Researcher: The target is a gliding motility-associated C-terminal domain-containing protein from Flavobacteriaceae: DNDGIPDYLDTDETVTIYNEFTPNGDGDNDTFYIEFIERYPNNNLEIYNRWGNLIYSKKGYDNTFKGVSNGRLNIDENSKLPVGTYFYVLDLGESGKEPLKGWLYINR

The starting nanobody, numbered sequentially along its chain, is: QVQLQESGGGLVQPGGSLRLSCAASGSTVPIDFFGWYRQPPGKQREWVATISLGGVAFYADSVKGRFAISRDNAKNTVYLQMNDLKPEDTAVYYCNAQAGSRTSWGQGTQVTVSS

The two are predicted to dock like this:
Amino acid sequence: DNDGIPDYLDTDETVTIYNEFTPNGDGDNDTFYIEFIERYPNNNLEIYNRWGNLIYSKKGYDNTFKGVSNGRLNIDENSKLPVGTYFYVLDLGESGKEPLKGWLYINR
Amino acid sequence: QVQLQESGGGLVQPGGSLRLSCAASGSTVPIDFFGWYRQPPGKQREWVATISLGGVAFYADSVKGRFAISRDNAKNTVYLQMNDLKPEDTAVYYCNAQAGSRTSWGQGTQVTVSS
Repeated sequence: DNDGIPDYLDTDETVTIYNEFTPNGDGDNDTFYIEFIERYPNNNLEIYNRWGNLIYSKKGYDNTFKGVSNGRLNIDENSKLPVGTYFYVLDLGESGKEPLKGWLYINR
Repeated sequence: QVQLQESGGGLVQPGGSLRLSCAASGSTVPIDFFGWYRQPPGKQREWVATISLGGVAFYADSVKGRFAISRDNAKNTVYLQMNDLKPEDTAVYYCNAQAGSRTSWGQGTQVTVSS
């Protein structure tokens, strides 16, 4: 990878995961974008911080993660996740197939 | 930048054990995530395990209960204890390290499980 935008899947090209985004509201790269995720309506996305804490989870992920935790209560601006590296686990909902895993970099 | 060196691979009989090590150099800060991947003969590279800076580990279903990932943050080193090895565990094992937006890969160490 030569530009910081990973674009790879395992052997069965199912989705394309863009693992860096800038959720700063400028309309450009504001979400964790997974191309073709709409083909897998029963998917489940989990995102963990560098300490291993689950900070985001969504069944039926639809490209709406903007770097705001949904595992924490009533913290508006403190719900914005810091710049840094996170680990994602994406289960596409297909029997017999392991979830996809990888790094996610949030930059602002 | 960050350079990774794996060690500990080799030939082992089914049911045996090996411990892989991977030392990171060129970074004065802790690595956010270490991971182990493997590439079996004639197949694509596949994920094995990941460990966070906080020591929380994630495993592929095929290795759960048999493999244990750990890290020594002071040494910037990640380990993979592989127990109850099976012929299908035969692969080149790669460590990787994620620090910020940068991913670094090691050169790989061969693990062969065969009688």

Modeller: All structures and binding effects here are computed predictions, not laboratory measurements.

Researcher: Might the D32P+L53Y+F58V variant be expected to bind the target more poorly?

Modeller: Yes, far poorer binding is expected, and no reliable pose emerges. In the starting binder, D32 in CDR1 forms a salt bridge with target R50, while in CDR2, L53 lies against target R50 and W51, and F58 against Y48 and F87. Losing both a charge and an aromatic ring could be costly, but the changes cannot be separated.

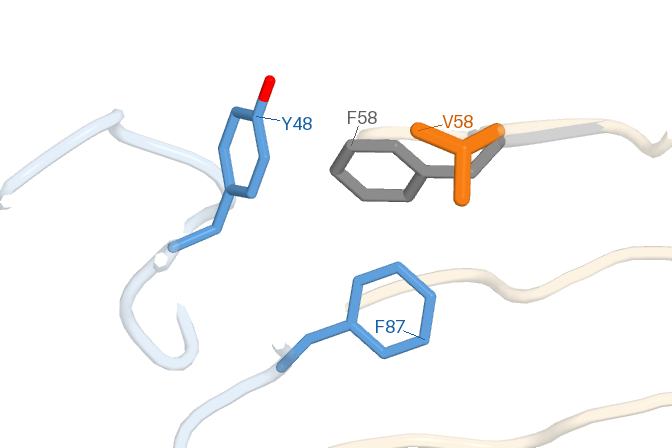
F58V near target Y48 and F87, laid onto the earlier pose, with the old side chain gray, the new one orange and target residues blue. Each close-up shows one of several predicted models, with close polar atoms joined by dashes; the description keeps to bonds found in a majority of the models.

Researcher: Rate T50E+V56R as a modification to the starting binder.

Modeller: Beneficial, most likely, so this becomes the running best. Both changes are in CDR2. Binder V56 touches only target G52, whereas the longer arginine also reaches Y48 and hydrogen-bonds to the G52 backbone. Binder E50 keeps threonine's contacts with target F87 and W103 and adds a hydrogen bond to W103, while binder Q98 loses its own. Either change could account for the gain.

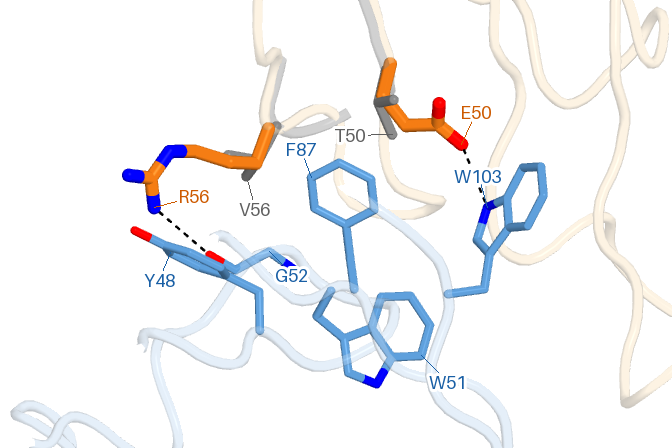
T50E and V56R with target Y48, G52, F87 and W103.

Researcher: If you tried S52L+Q98I in the running best, what would you anticipate?

Modeller: A predicted improvement, and both changes carry forward. Binder position 52 trades hydrogen bonds to the backbone of target R50 and G52 for leucine contact with F87. In CDR3, I98 stays against target W103 but loses glutamine's contact with T85. I infer that nonpolar side chains suit this aromatic surface, although some contacts elsewhere disappear.

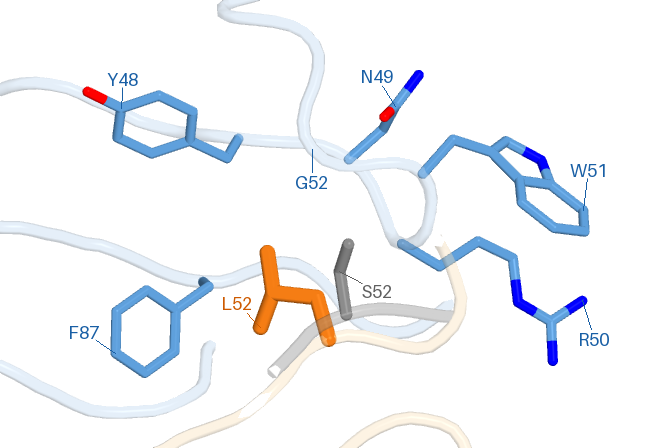
S52L beside target R50, G52 and F87.

Researcher: Might L52S+L53E be expected to bind more poorly than that?

Modeller: Yes, much poorer binding is expected. Binder S52 regains hydrogen bonds to the target backbone but leaves F87. Binder E53 gains a salt bridge with target R50 but loses leucine's contact with W51. The new polar bonds apparently cannot make up for the lost nonpolar packing.

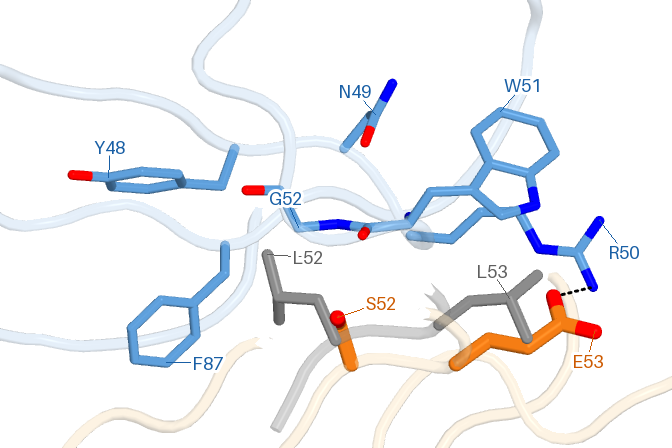
L52S and L53E near target R50, W51, G52 and F87.

Researcher: Rate P30R+R56E as a modification.

Modeller: Harmful, most likely. Binder E56 still touches target G52 but loses arginine's Y48 contact and its hydrogen bond to the backbone, whose carbonyl needs a donor that glutamate lacks. In CDR1, R30 only grazes target R50, as proline does, though it may bring like charges closer.

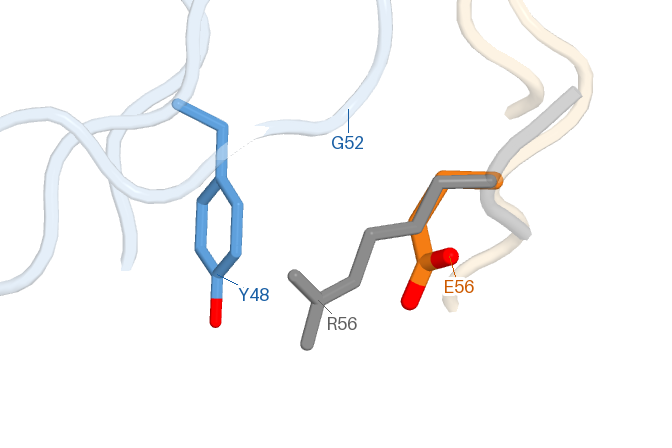
R56E beside target Y48 and G52.

Researcher: What would you anticipate from L52S+I98F?

Modeller: A large predicted decline. Binder S52 again gives up target F87, this time for a hydrogen bond to the G52 backbone. Binder F98 keeps target W103 and adds T85, so its contacts suggest no penalty. Both designs that restore serine fare badly, which points to the value of L52 without isolating it.

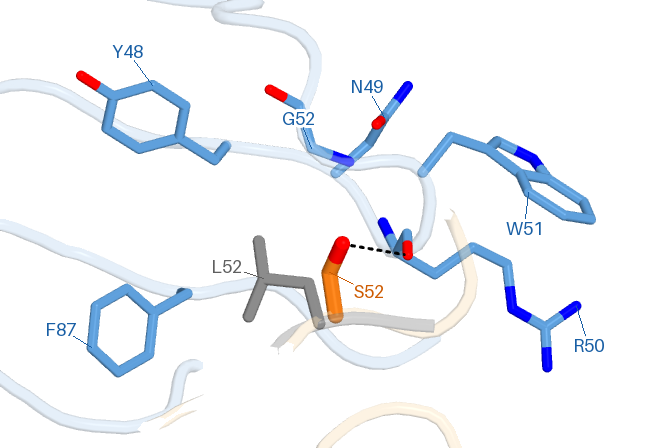
L52S near target G52 and F87.

Researcher: Might P30E+L53F+F58W be expected to bind more poorly?

Modeller: No; it should bind better, and it becomes the running best. Binder E30 forms a salt bridge with target R50, which proline hardly reaches. Binder F53 preserves leucine's backbone hydrogen bond to R50 and its packing against R50 and W51. The broader W58 keeps target Y48, F87 and V89 and extends to K101. Binder D32 also gains a hydrogen bond to target T85. Charge pairing and larger rings may both contribute.

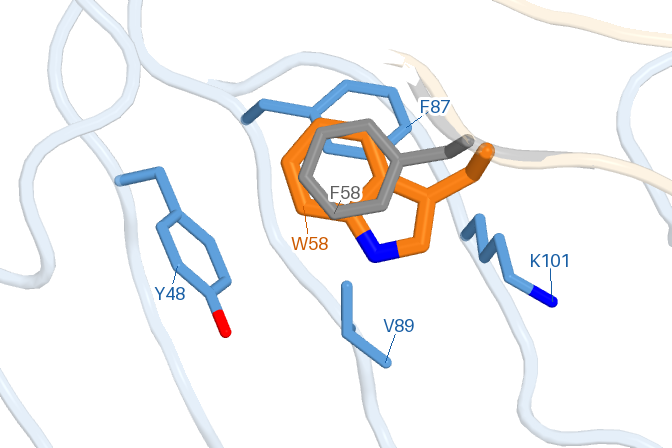
F58W against target Y48, F87, V89 and K101.

Researcher: Rate R56Y+S101M on that new running best.

Modeller: Harmful, most likely. Binder Y56 still lies against target Y48 and G52, but the backbone hydrogen bond is gone. In CDR3, M101 adds target E20 to serine's contacts with W103 and Y105. Meanwhile binder D32 loses its hold on target T85. The lost hydrogen bonds may outweigh the extra reach.

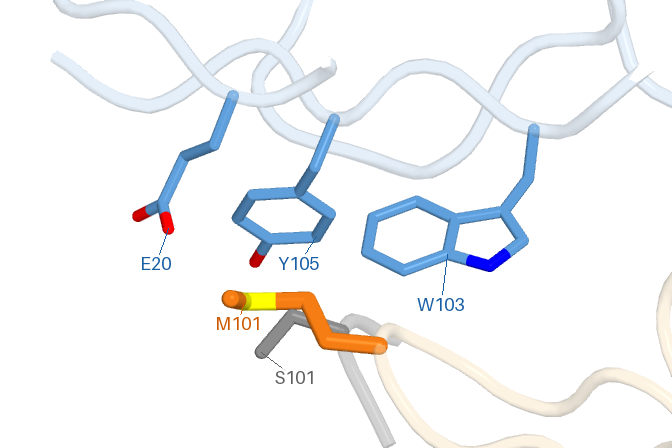
S101M beside target E20, W103 and Y105.

Researcher: If you tried R56W+S101E, what would you anticipate?

Modeller: A predicted decline. Binder W56 hydrogen-bonds to the backbone of target W51 instead of G52 and loses Y48. Binder E101 keeps target W103 and Y105 but places a negative charge near target E20. Repulsion there and a poorer fit at 56 are both plausible causes.

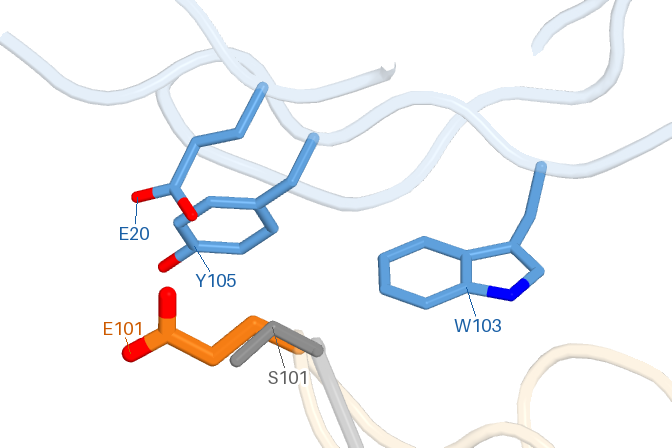
S101E near target E20, W103 and Y105.

Researcher: Might D32K+R56P be expected to bind more poorly?

Modeller: Yes, far poorer binding is expected, with no dependable placement on the target. Lysine replaces the binder aspartate that pairs with target R50, presumably turning attraction into repulsion. Proline cannot supply binder R56's hydrogen bond to target G52 and may distort CDR2.

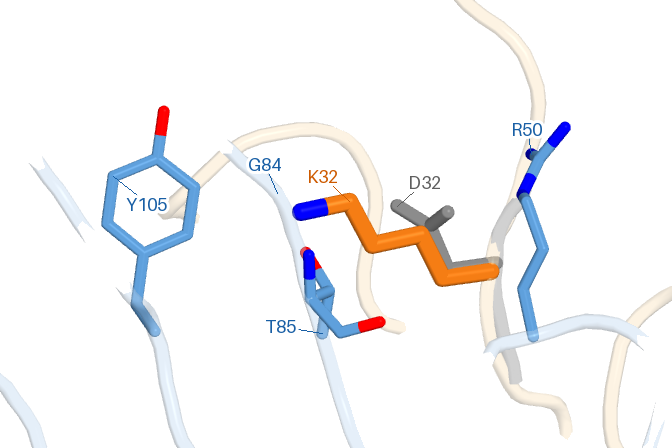
D32K near target R50 and T85, laid onto the earlier pose.

Researcher: Rate F53L+G100N as a modification.

Modeller: Harmful, most likely. Binder L53 makes the same kinds of contact with target R50 and W51 as phenylalanine, so the contacts reveal little there. In CDR3, G100 hydrogen-bonds through its backbone to target T85, whereas N100 finds no lasting partner. Glycine may allow a loop shape that asparagine disfavors.

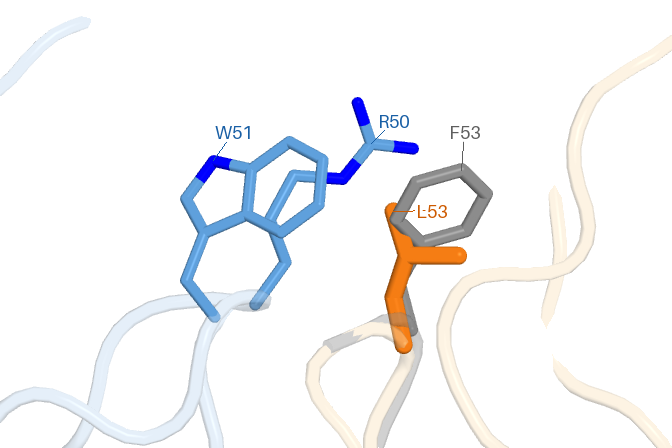
F53L against target R50 and W51.

Researcher: What would you anticipate from F33A+R56I?

Modeller: A steep predicted decline. Binder F33 in CDR1 spans target R50, T85, Y86, F87 and W103, but alanine retains only F87. Binder I56 touches target G52 without arginine's hydrogen bond or Y48 contact. Binder E50 and W58 also lose target F87, suggesting that the center of the interface loosens.

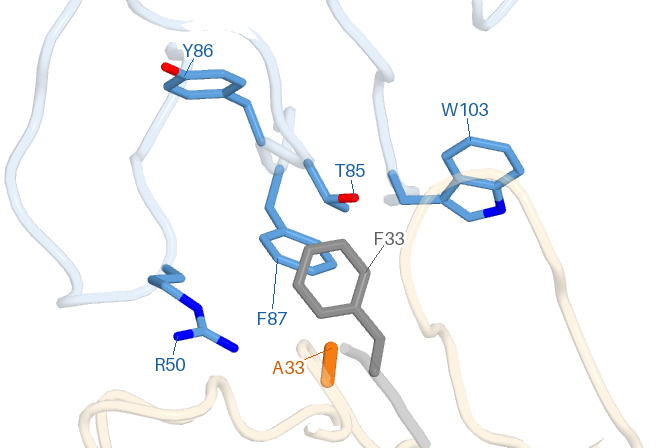
F33A among target R50, T85, Y86, F87 and W103.

Researcher: Might D32P+S101G be expected to bind more poorly?

Modeller: Yes, much poorer binding is expected. Binder P32 touches target R50 and T85 but forms neither aspartate's salt bridge nor its hydrogen bond. Binder G101 only brushes target W103 and Y105, where serine sits snugly, and neighboring G100 loses its hydrogen bond to target T85. Mere proximity seems a poor substitute for these interactions.

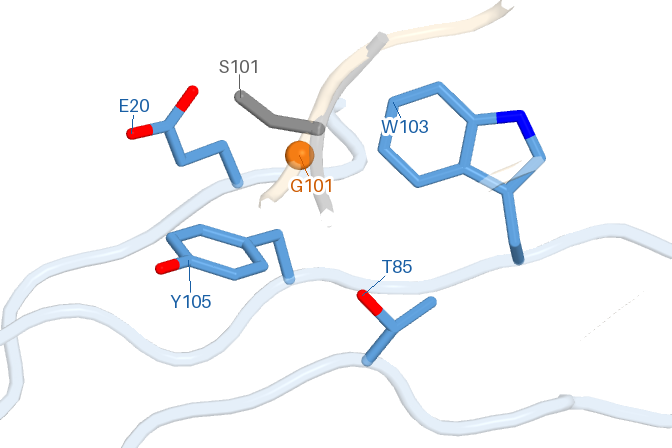
S101G near target T85, W103 and Y105.

Researcher: Rate D32S+G100I as a modification.

Modeller: Very harmful, most likely, and the binder adopts a different pose. Binder S32 leaves target R50 and T85 for F87. Binder I100 lies against target R50, F87 and W103, without glycine's backbone bond to T85. These contacts belong to a rearranged complex, so they do not show that either residue suits the original site.

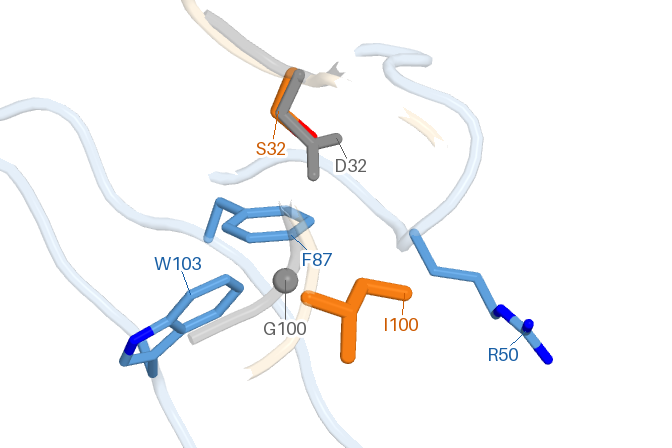
D32S and G100I with target R50, F87 and W103, the old binder laid onto the new pose.

Researcher: If you tried I31Q+W58K+G100N, what would you anticipate?

Modeller: A large predicted decline, with the pose left uncertain. Binder I31 has only marginal contact with target R50 to lose. Lysine at 58 removes the ring covering target Y48, F87 and V89, and could put a positive charge near target K101. G100N may again disturb the bond to target T85. Without a pose, these remain guesses.

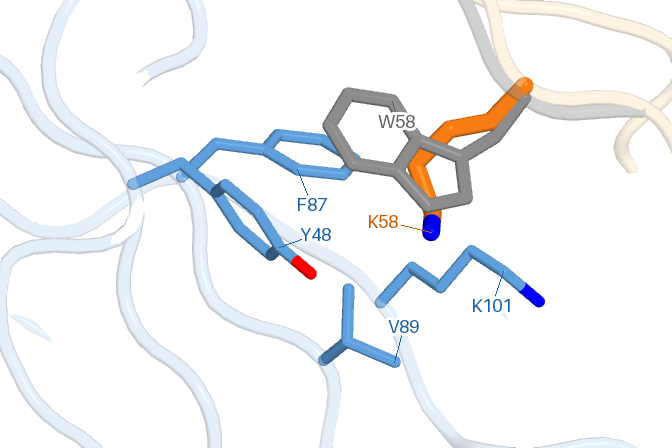
W58K near target Y48, F87, V89 and K101, laid onto the earlier pose.

Researcher: Might F33Y+E50Q+L52I be expected to bind more poorly?

Modeller: Yes, far poorer binding is expected, and no convincing complex emerges. All three original binder residues touch target F87. The changes look conservative, but an added hydroxyl, a lost charge and a shifted branch may be too much for a closely fitted patch. The contacts cannot say which matters.

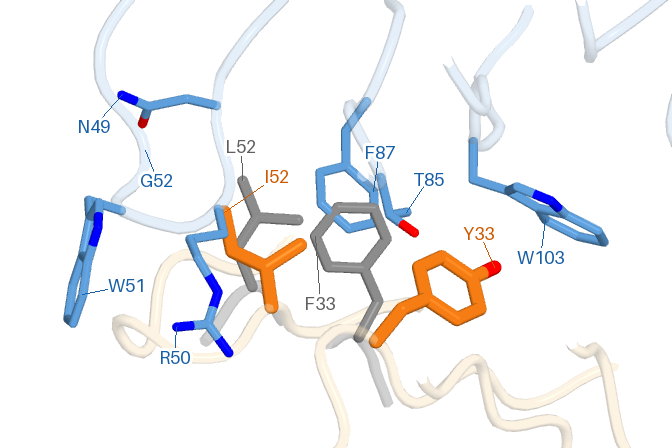
F33Y and L52I near target R50, F87 and W103.

Researcher: Rate D32N+I98N as a modification.

Modeller: Very harmful, most likely, and the pose shifts. Binder N32 resembles aspartate in shape but lacks its charge, and it touches target F87 instead of R50 and T85. Binder N98 leaves target W103 and scarcely reaches F87 and K101. Losing the salt bridge and a nonpolar contact together may unseat the binder.

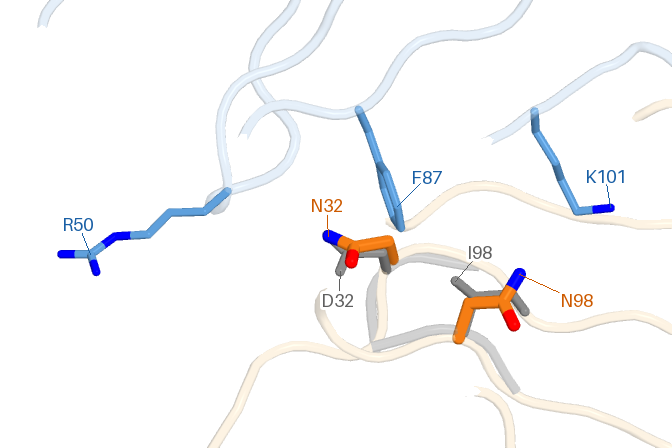
D32N and I98N near target R50, F87 and K101, the old binder laid onto the new pose.

Researcher: Which design is best overall?

Modeller: The one carrying P30E+T50E+S52L+L53F+V56R+F58W+Q98I. It is predicted to bind far better than the start, with a confidently modelled interface. Its sequence is: QVQLQESGGGLVQPGGSLRLSCAASGSTVEIDFFGWYRQPPGKQREWVAEILFGGRAWYADSVKGRFAISRDNAKNTVYLQMNDLKPEDTAVYYCNAIAGSRTSWGQGTQVTVSS

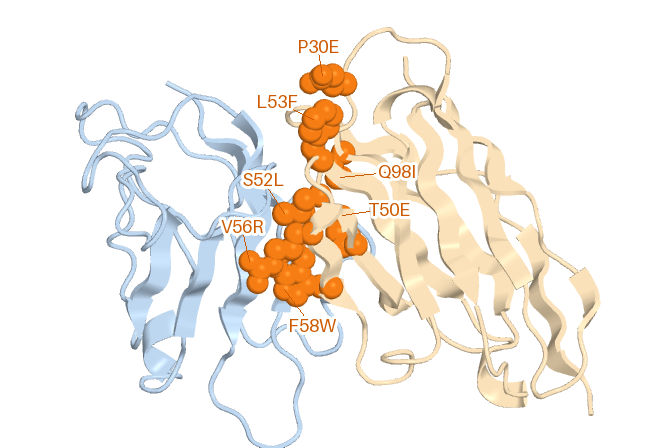
The whole final complex, with the target pale blue, the binder pale orange and side chains that differ from the start as orange spheres.

Researcher: What does this target want from a binder?

Modeller: The predictions favor aromatic and nonpolar side chains over the target's strands, around Y48, F87, V89 and W103. Binder F33 and W58 provide broad coverage, with L52 against F87 and I98 against W103. Binder E50 also rests on F87, though its charge has no clear role.

At the target's R50 to G52 loop, they favor acidic binder residues at 30 and 32 to pair with R50, a ring at 53 against R50 and W51, and arginine at 56 to reach Y48 and the G52 backbone. In CDR3, they favor glycine at 100, bonded to target T85, and a small, uncharged serine at 101.

They disfavor removing the charge at binder 32, shrinking the rings at 33 or 58, putting polar residues at 52, 53 or 98, replacing R56 or G100, and placing an acid near target E20. Even mild changes around target F87 look risky. Every design combines changes, so each single-position preference remains an inference.